Engineer: The target is the FAD assembly factor SdhE from Thorsellia, with this sequence: MTTHTNDNPLTPDQRARVKWACRRGMKELDLALMPFFDYEYDDLSYDEQVDFIRLLEHPDPDLFNWLMNKGLPQDEALQATIELIQNKNKQRGAVPYA

The starting binder is this nanobody: QVQLVESGGGLVQAGGSLRLSCAASGRTSGTYAVGWFRQAQGKEREFVATIYSRTGFTYYTNSVKGRFTISRDDATNTVYLQMNSLKPEDTAIYYCAALVSESGSDPDKQIFYDYWGQGTQVTVSS

The predicted pose of the binder on its target:
Amino acid sequence: MTTHTNDNPLTPDQRARVKWACRRGMKELDLALMPFFDYEYDDLSYDEQVDFIRLLEHPDPDLFNWLMNKGLPQDEALQATIELIQNKNKQRGAVPYA
Amino acid sequence: QVQLVESGGGLVQAGGSLRLSCAASGRTSGTYAVGWFRQAQGKEREFVATIYSRTGFTYYTNSVKGRFTISRDDATNTVYLQMNSLKPEDTAIYYCAALVSESGSDPDKQIFYDYWGQGTQVTVSS
Repeated sequence: MTTHTNDNPLTPDQRARVKWACRRGMKELDLALMPFFDYEYDDLSYDEQVDFIRLLEHPDPDLFNWLMNKGLPQDEALQATIELIQNKNKQRGAVPYA
Repeated sequence: QVQLVESGGGLVQAGGSLRLSCAASGRTSGTYAVGWFRQAQGKEREFVATIYSRTGFTYYTNSVKGRFTISRDDATNTVYLQMNSLKPEDTAIYYCAALVSESGSDPDKQIFYDYWGQGTQVTVSS
């Protein structure tokens, strides 16, 4: 994994694309990903944001299995990202999303 | 299967520009990243840039950030690498690669890319 400095923060257009990518149309995934984006994403480090973006590129069955603890991605940064999502969601509890 | 064909390489003076193209054909659905790698004589192949299909997010190695721009034309299934402010150390064979693996992939590691083009030579003279 190449570490990059955040010399050029994500543009509003790229942020909107990431938000759009969080909506999977599957209740379990939408409830995990959309509130995490709305409440946590902007406070993540640049490397954490990039890892979240990389995670979103994976298909719904992988995301579901990983978030429901039915397996782990091989990539350790993606494992950390799954754990981060789960921990933040547990700490925050149920919230409305849109 | 996915087939990738690079074009646009050539000889250019330092400070100049080139645009590489990577045309994809075959079963292109399910590709979630297209990347560029390069290999200089006597060196290991190294990551240059990638573009994600779902988010459109672009990811660059530090030495090309600000000079190279990767982009995608979805209508033609073509990914471009615009290379500006070229330096002699950019001289290499440039390879286009497609990432279709569904699990645990890292776009800056060549081992995760499933399909590769034949390469196109870029030579930057001083």

Analyst: Every structure and binding outcome we discuss is a computational prediction, not a measurement.

Engineer: Numbering each chain sequentially, the first variant has Y52V and F57L in the binder's CDR2 and G104A in CDR3. How does it do?

Analyst: Computed binding goes down. Neither the starting design nor this variant settles into a reliable pose, so there are no contacts to explain the difference. The starting design remains the parent sequence.

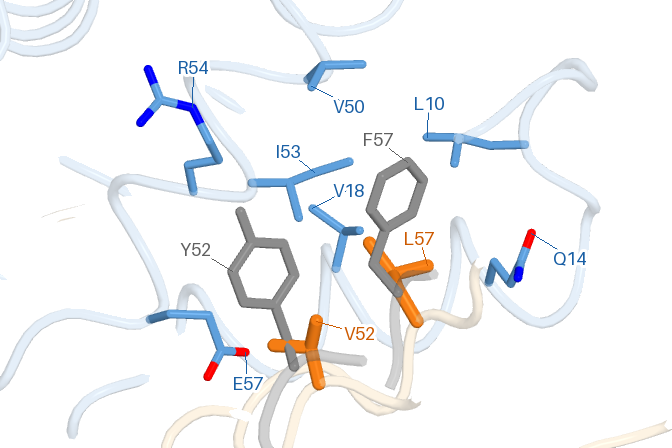
Binder mutations F57L and Y52V are shown with target L10, V50, I53 and E57, with old side chains in gray, new ones in orange and target residues in blue. Dashes in these pictures mark polar contacts in a single prediction; the text follows the consensus of the predictions, so the two can differ.

Engineer: What about G56L in CDR2, with S103D and S105R in CDR3?

Analyst: This variant comes out ahead in the prediction and becomes the parent sequence. A well-defined pose appears. Binder L56 rests against target R17, and binder D103 grazes target Q74. Binder R105 forms salt bridges with target D51 and D75 and lies against target A77 and R54, despite the latter's like charge. Pairing arginine with an acidic patch plausibly helps, but the three mutations share the credit.

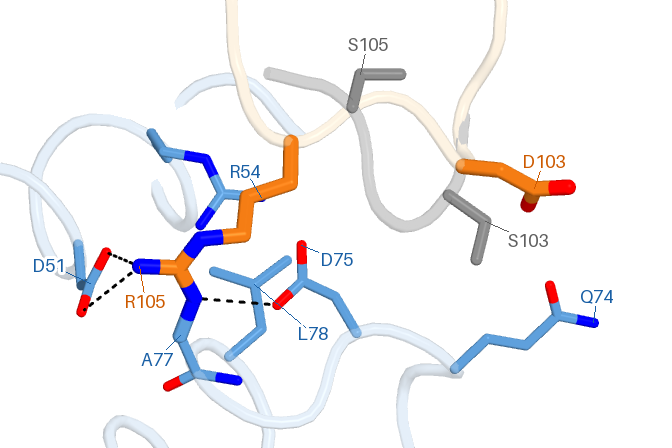
S105R and S103D appear with target D51, R54, Q74 and D75, with the old binder laid onto the new pose.

Engineer: How does R54K, in the binder's CDR2, compare?

Analyst: Computed binding is about level, so the parent sequence keeps arginine. Binder R54 makes backbone hydrogen bonds with target R17 and E57 and leans on target R24. Lysine keeps the bond to E57, loses the one to R17, and still puts a positive charge near R24. Either long, basic side chain seems acceptable.

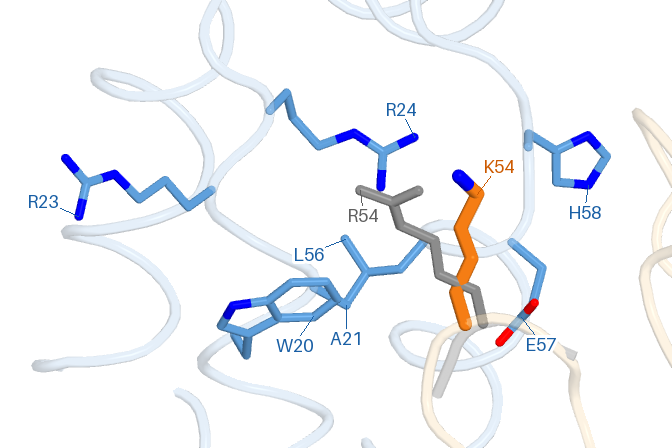
Binder R54K is shown with target A21, R24 and E57.

Engineer: And E102F with G104S, both in CDR3?

Analyst: The pair is predicted to strengthen binding, and both are carried forward. Binder E102 only brushes target H58, whereas F102 sits against target H58 and R54. Binder G104 has a faint contact with target R54, while S104 meets target D75 and makes a backbone hydrogen bond to it. An aromatic ring offers histidine and arginine a broad face to lie on, though neither mutation is tested alone. The gains apparently outweigh two losses: binder F57's contact with target Y46, and binder T58's hydrogen bond to target Q14.

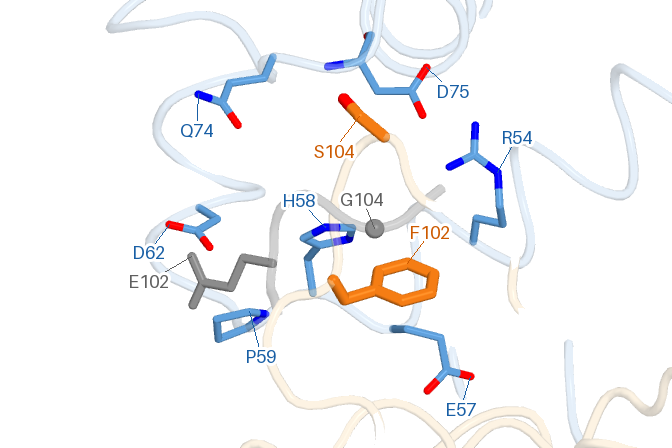
E102F and G104S are drawn with target R54, H58 and D75.

Engineer: What does F57H in CDR2 do?

Analyst: Computed binding drops sharply, and F57 stays. In the parent sequence, this phenylalanine nestles among target N6, L10, V50 and I53, a mostly hydrophobic patch. With histidine, the binder can no longer be placed reliably. The smaller, more polar ring is probably a poor match for those aliphatic side chains.

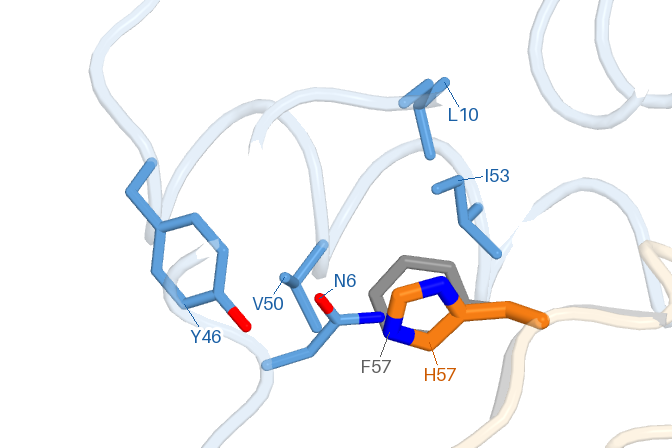
F57H is shown with target L10, V50 and I53, with the variant laid onto the earlier design's pose.

Engineer: Back at binder position 54, what happens with R54E?

Analyst: It is expected to hurt badly and is not kept. Binder R54 touches target A21, R24 and E57 and has backbone hydrogen bonds with target R17 and E57. The glutamate variant has no dependable pose. An acid might look attractive beside target R24, but it would also be near target E57. Since lysine is tolerated, repulsion from E57 is a reasonable inference.

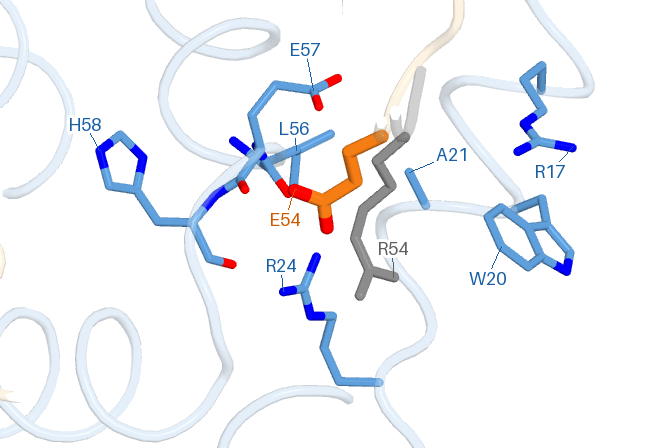
Binder R54E appears with target R17, R24 and E57, with the variant laid onto the earlier design's pose.

Engineer: How about F102Q in CDR3?

Analyst: That falls behind in the prediction, so phenylalanine remains. Binder F102 lies against target R54 and H58. Glutamine still meets H58, but trades the close fit against R54 for a backbone hydrogen bond. Elsewhere, binder D74 loses its salt bridge with target R17. The new bond seems not to make up for these losses.

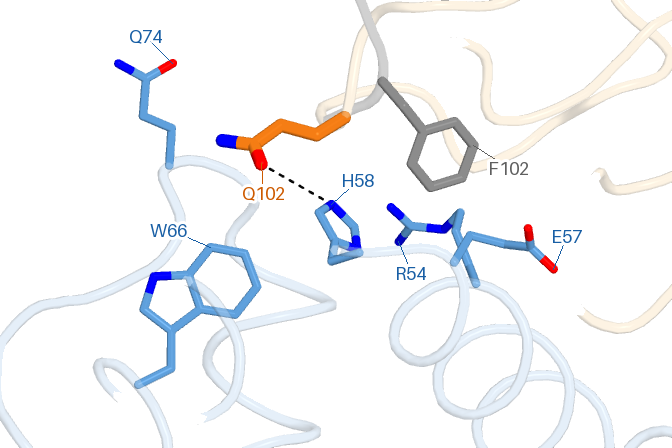
F102Q is drawn with target R54, E57 and H58.

Engineer: Suppose L56V in CDR2 comes together with F102V and D108L in CDR3?

Analyst: The combination is predicted to weaken binding greatly, and the parent sequence stands. Beforehand, binder L56 contacts target R17, binder F102 covers target R54 and H58, and binder D108 hydrogen-bonds to target H4. Afterwards, the pose is uncertain. The valines have less reach and leucine's side chain cannot hydrogen-bond, but no single mutation can be blamed.

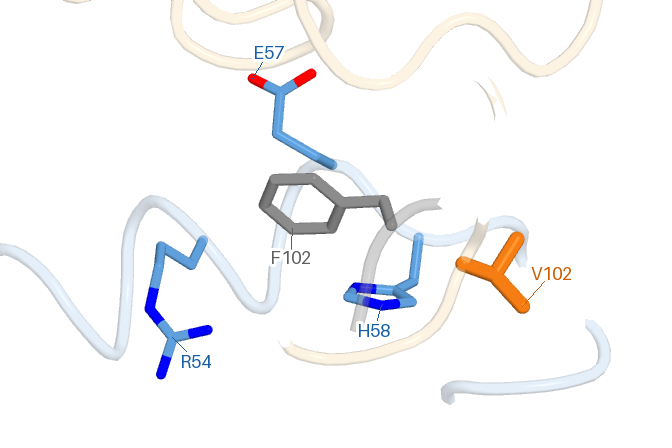
F102V is shown with target R54, E57 and H58, with the variant laid onto the earlier design's pose.

Engineer: What comes of D103E in CDR3?

Analyst: Computed binding is essentially unchanged, and D103 is retained. The aspartate only skims target Q74 and D75, and the glutamate only skims target R54. Neither acid is much engaged in this background, which may be why the extra length matters little.

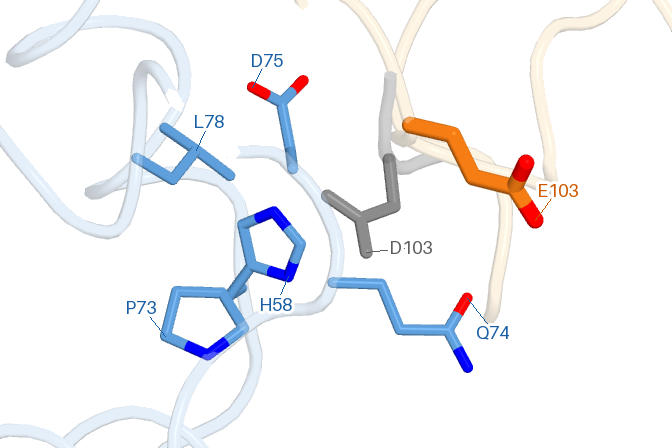
D103E appears with target H58, Q74 and D75.

Engineer: And Y52S in CDR2?

Analyst: The variant finishes far behind in the prediction and is dropped. Binder Y52 spreads across target I53, R54 and E57, which lie on a helix. With serine, no convincing pose emerges. Serine keeps a hydroxyl but lacks the ring, suggesting that this helix needs a large surface against it.

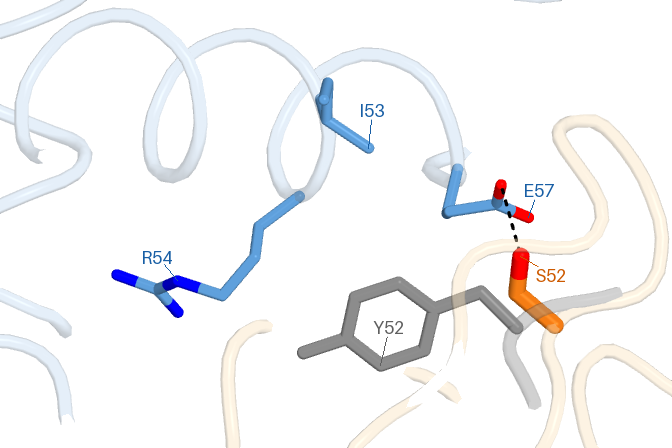
Y52S is drawn with target I53, R54 and E57.

Engineer: Over in CDR1, what is the effect of Y32K?

Analyst: Computed binding goes up, and K32 joins the parent sequence. The tyrosine contacts target E57, while lysine reaches both E57 and H58. A positive charge may suit that glutamate's neighborhood, although no salt bridge is modelled between them. CDR3 changes its contacts too. Binder D103 gains a salt bridge with target R54, a hydrogen bond to target H58 and contact with target D75, while binder F102 loses its fit against R54 and H58. Some of the benefit may therefore be indirect.

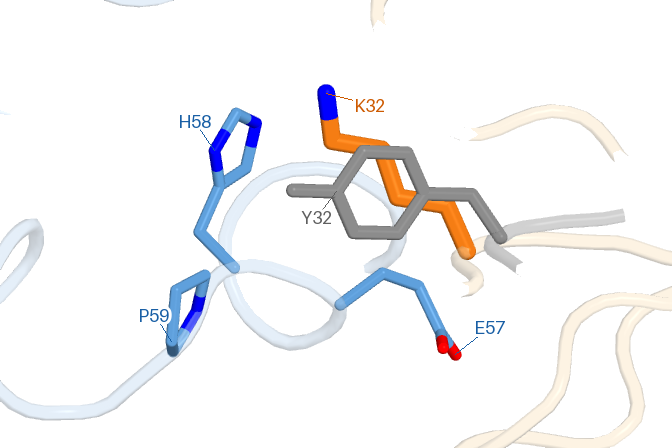
Y32K is shown with target E57, H58 and P59.

Engineer: How does T55N in CDR2 fare?

Analyst: It is predicted to weaken binding severely, so threonine stays. Binder T55 makes backbone hydrogen bonds with target Q14 and E57, has a further hydrogen bond to E57, and fits against target I53 and L56. The asparagine variant cannot be positioned with confidence. Asparagine can hydrogen-bond, but threonine's compact pairing of hydroxyl and methyl probably suits this partly polar, partly hydrophobic spot better.

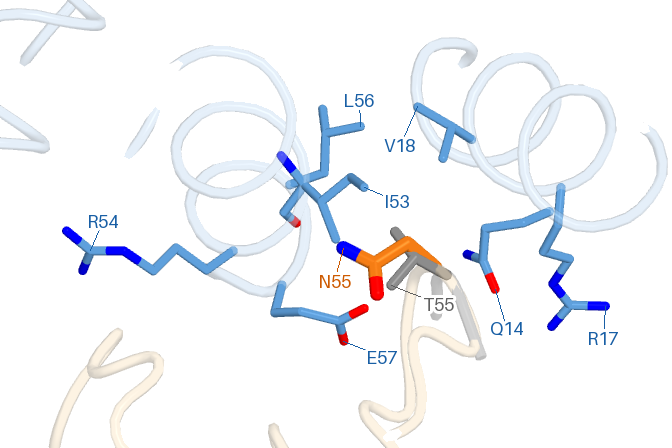
T55N appears with target Q14, I53, L56 and E57, with the variant laid onto the earlier design's pose.

Engineer: What about D103S and P107F together in CDR3?

Analyst: Computed binding goes down a long way, leaving the parent sequence as it is. Binder S103 gives up aspartate's salt bridge with target R54 and hydrogen bond to target H58, keeping only a glancing contact with target D75. Binder P107 hardly reaches target H4, and F107 hardly reaches target V50. Binder F102 gains contacts with target R54 and E57, but binder T55 loses its bond to target Q14 and binder F57 its contact with target V50. Useful interactions seem to be lost while the new ring adds little.

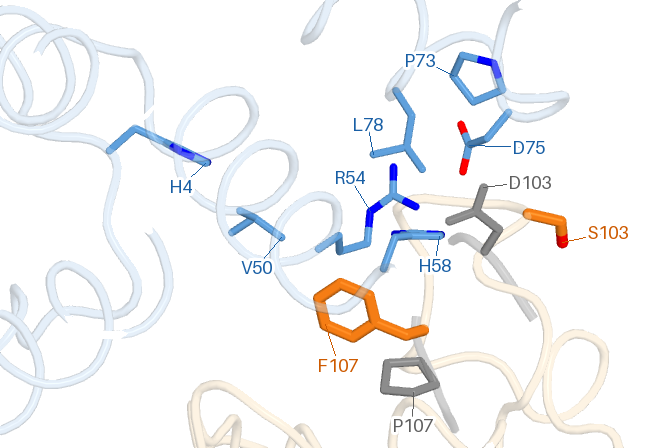
D103S and P107F are drawn with target H4, V50, R54, H58 and D75.

Engineer: And Y52F in CDR2, combined with D103S and P107F?

Analyst: This set is expected to help, and all three enter the parent sequence. Binder F52 covers target I53, R54 and E57 just as tyrosine does, and S103 again only brushes target D75. Binder F107, however, now rests against target H4 and V50. Contacts near the target's N-terminus shift: binder Y59 and Y60 engage target N8 and binder K65 bonds to the backbone of target D7, while bonds to target T3 disappear.

Only Y52F separates this variant from the previous one, so removing the hydroxyl makes a large difference in this background. It may let the rings settle better, but position 52's unchanged contacts do not explain the effect, and Y52F is not tested without the other two.

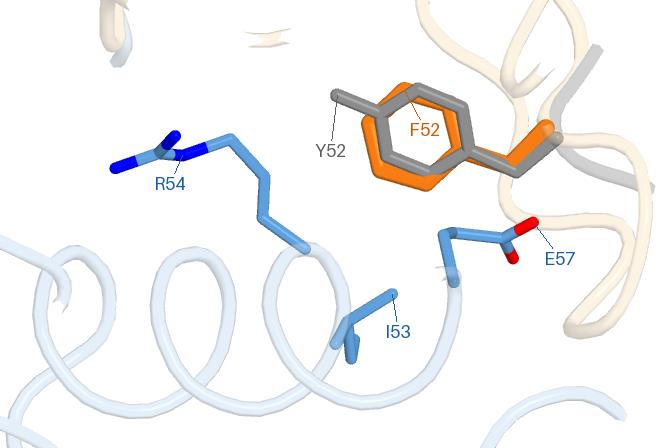
Y52F is shown with target I53, R54 and E57.

Engineer: What happens with T55W and L56A in CDR2, plus F102K in CDR3?

Analyst: Computed binding falls steeply, and none is kept. In the parent sequence, binder T55 hydrogen-bonds to target E57, binder L56 leans on target R17, and binder F102 lies across target R54, E57 and H58. The variant has no trustworthy pose. Tryptophan may be too bulky, alanine too short, and lysine repelled by target R54, but their effects cannot be separated.

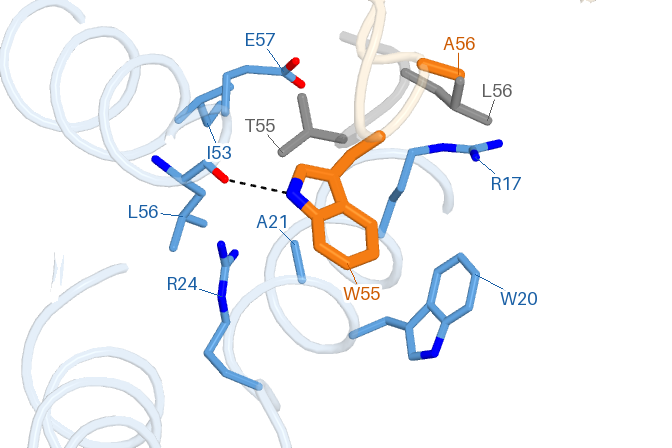
T55W and L56A appear with target R17, I53 and E57, with the variant laid onto the earlier design's pose.

Engineer: How does S101I in CDR3 do?

Analyst: It comes out ahead in the prediction and is carried forward. Binder S101 has no consistent contact with the target, and I101 merely grazes target Q74, so direct contact explains little. Elsewhere, binder R105 gains a salt bridge with target D47 and binder F107 gains contact with target R54, while binder F102 loses its backbone hydrogen bond to that arginine. The branched isoleucine may act by altering the loop's shape.

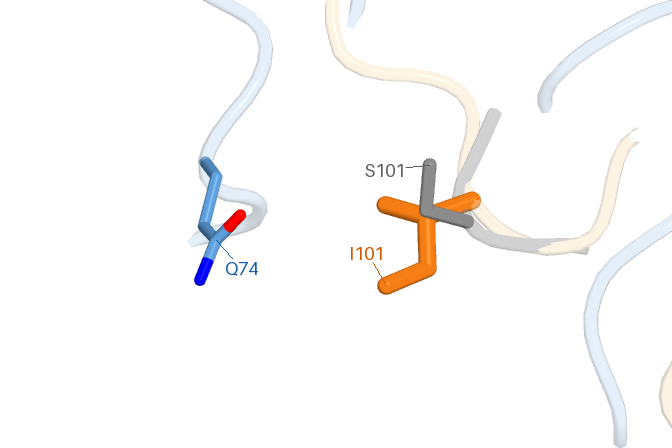
S101I is drawn with target Q74.

Engineer: Which design is best overall?

Analyst: The one with Y32K, Y52F, G56L, S101I, E102F, G104S, S105R and P107F, with position 103 back at its original serine. It is far ahead of the starting design in the prediction, and its interface is modelled with confidence. Its sequence is: QVQLVESGGGLVQAGGSLRLSCAASGRTSGTKAVGWFRQAQGKEREFVATIFSRTLFTYYTNSVKGRFTISRDDATNTVYLQMNSLKPEDTAIYYCAALVIFSSRDFDKQIFYDYWGQGTQVTVSS

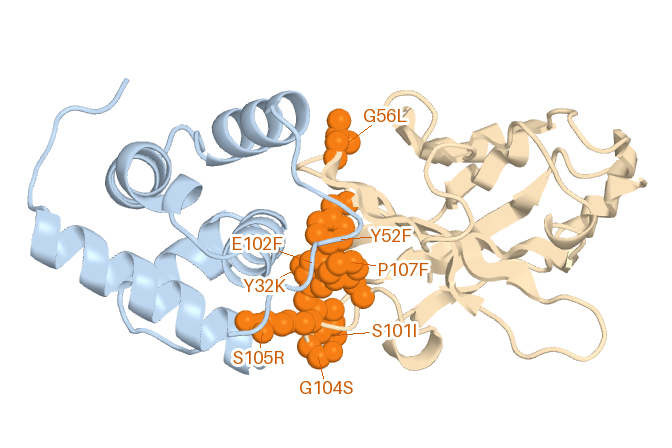
The whole final complex is shown with the target in pale blue, the binder in pale orange and the side chains that differ from the start as orange spheres.

Engineer: So what does this target want from a binder?

Analyst: The predictions favor a CDR2 fitted to the helical surface around target V50, I53 and E57. That means an aromatic ring at binder position 52, threonine at 55 to hydrogen-bond with target E57, and phenylalanine at 57 on the hydrophobic patch. Binder position 54 takes a long, basic side chain, and lysine at 32 is favored beside target E57 and H58.

In CDR3, they favor phenylalanine at 102, near target R54 and H58, and isoleucine at 101. Other choices are supported only in combination: binder R105 facing target D47 and D51, binder S104 by target D75, binder F107 on target V50 and R54, and, in CDR2, binder L56 on target R17.

The predictions argue against serine at binder position 52, glutamate at 54, asparagine at 55, histidine at 57 and glutamine at 102. They also caution against judging mutations out of context, since D103S with P107F is favored alongside binder F52 and strongly disfavored alongside Y52.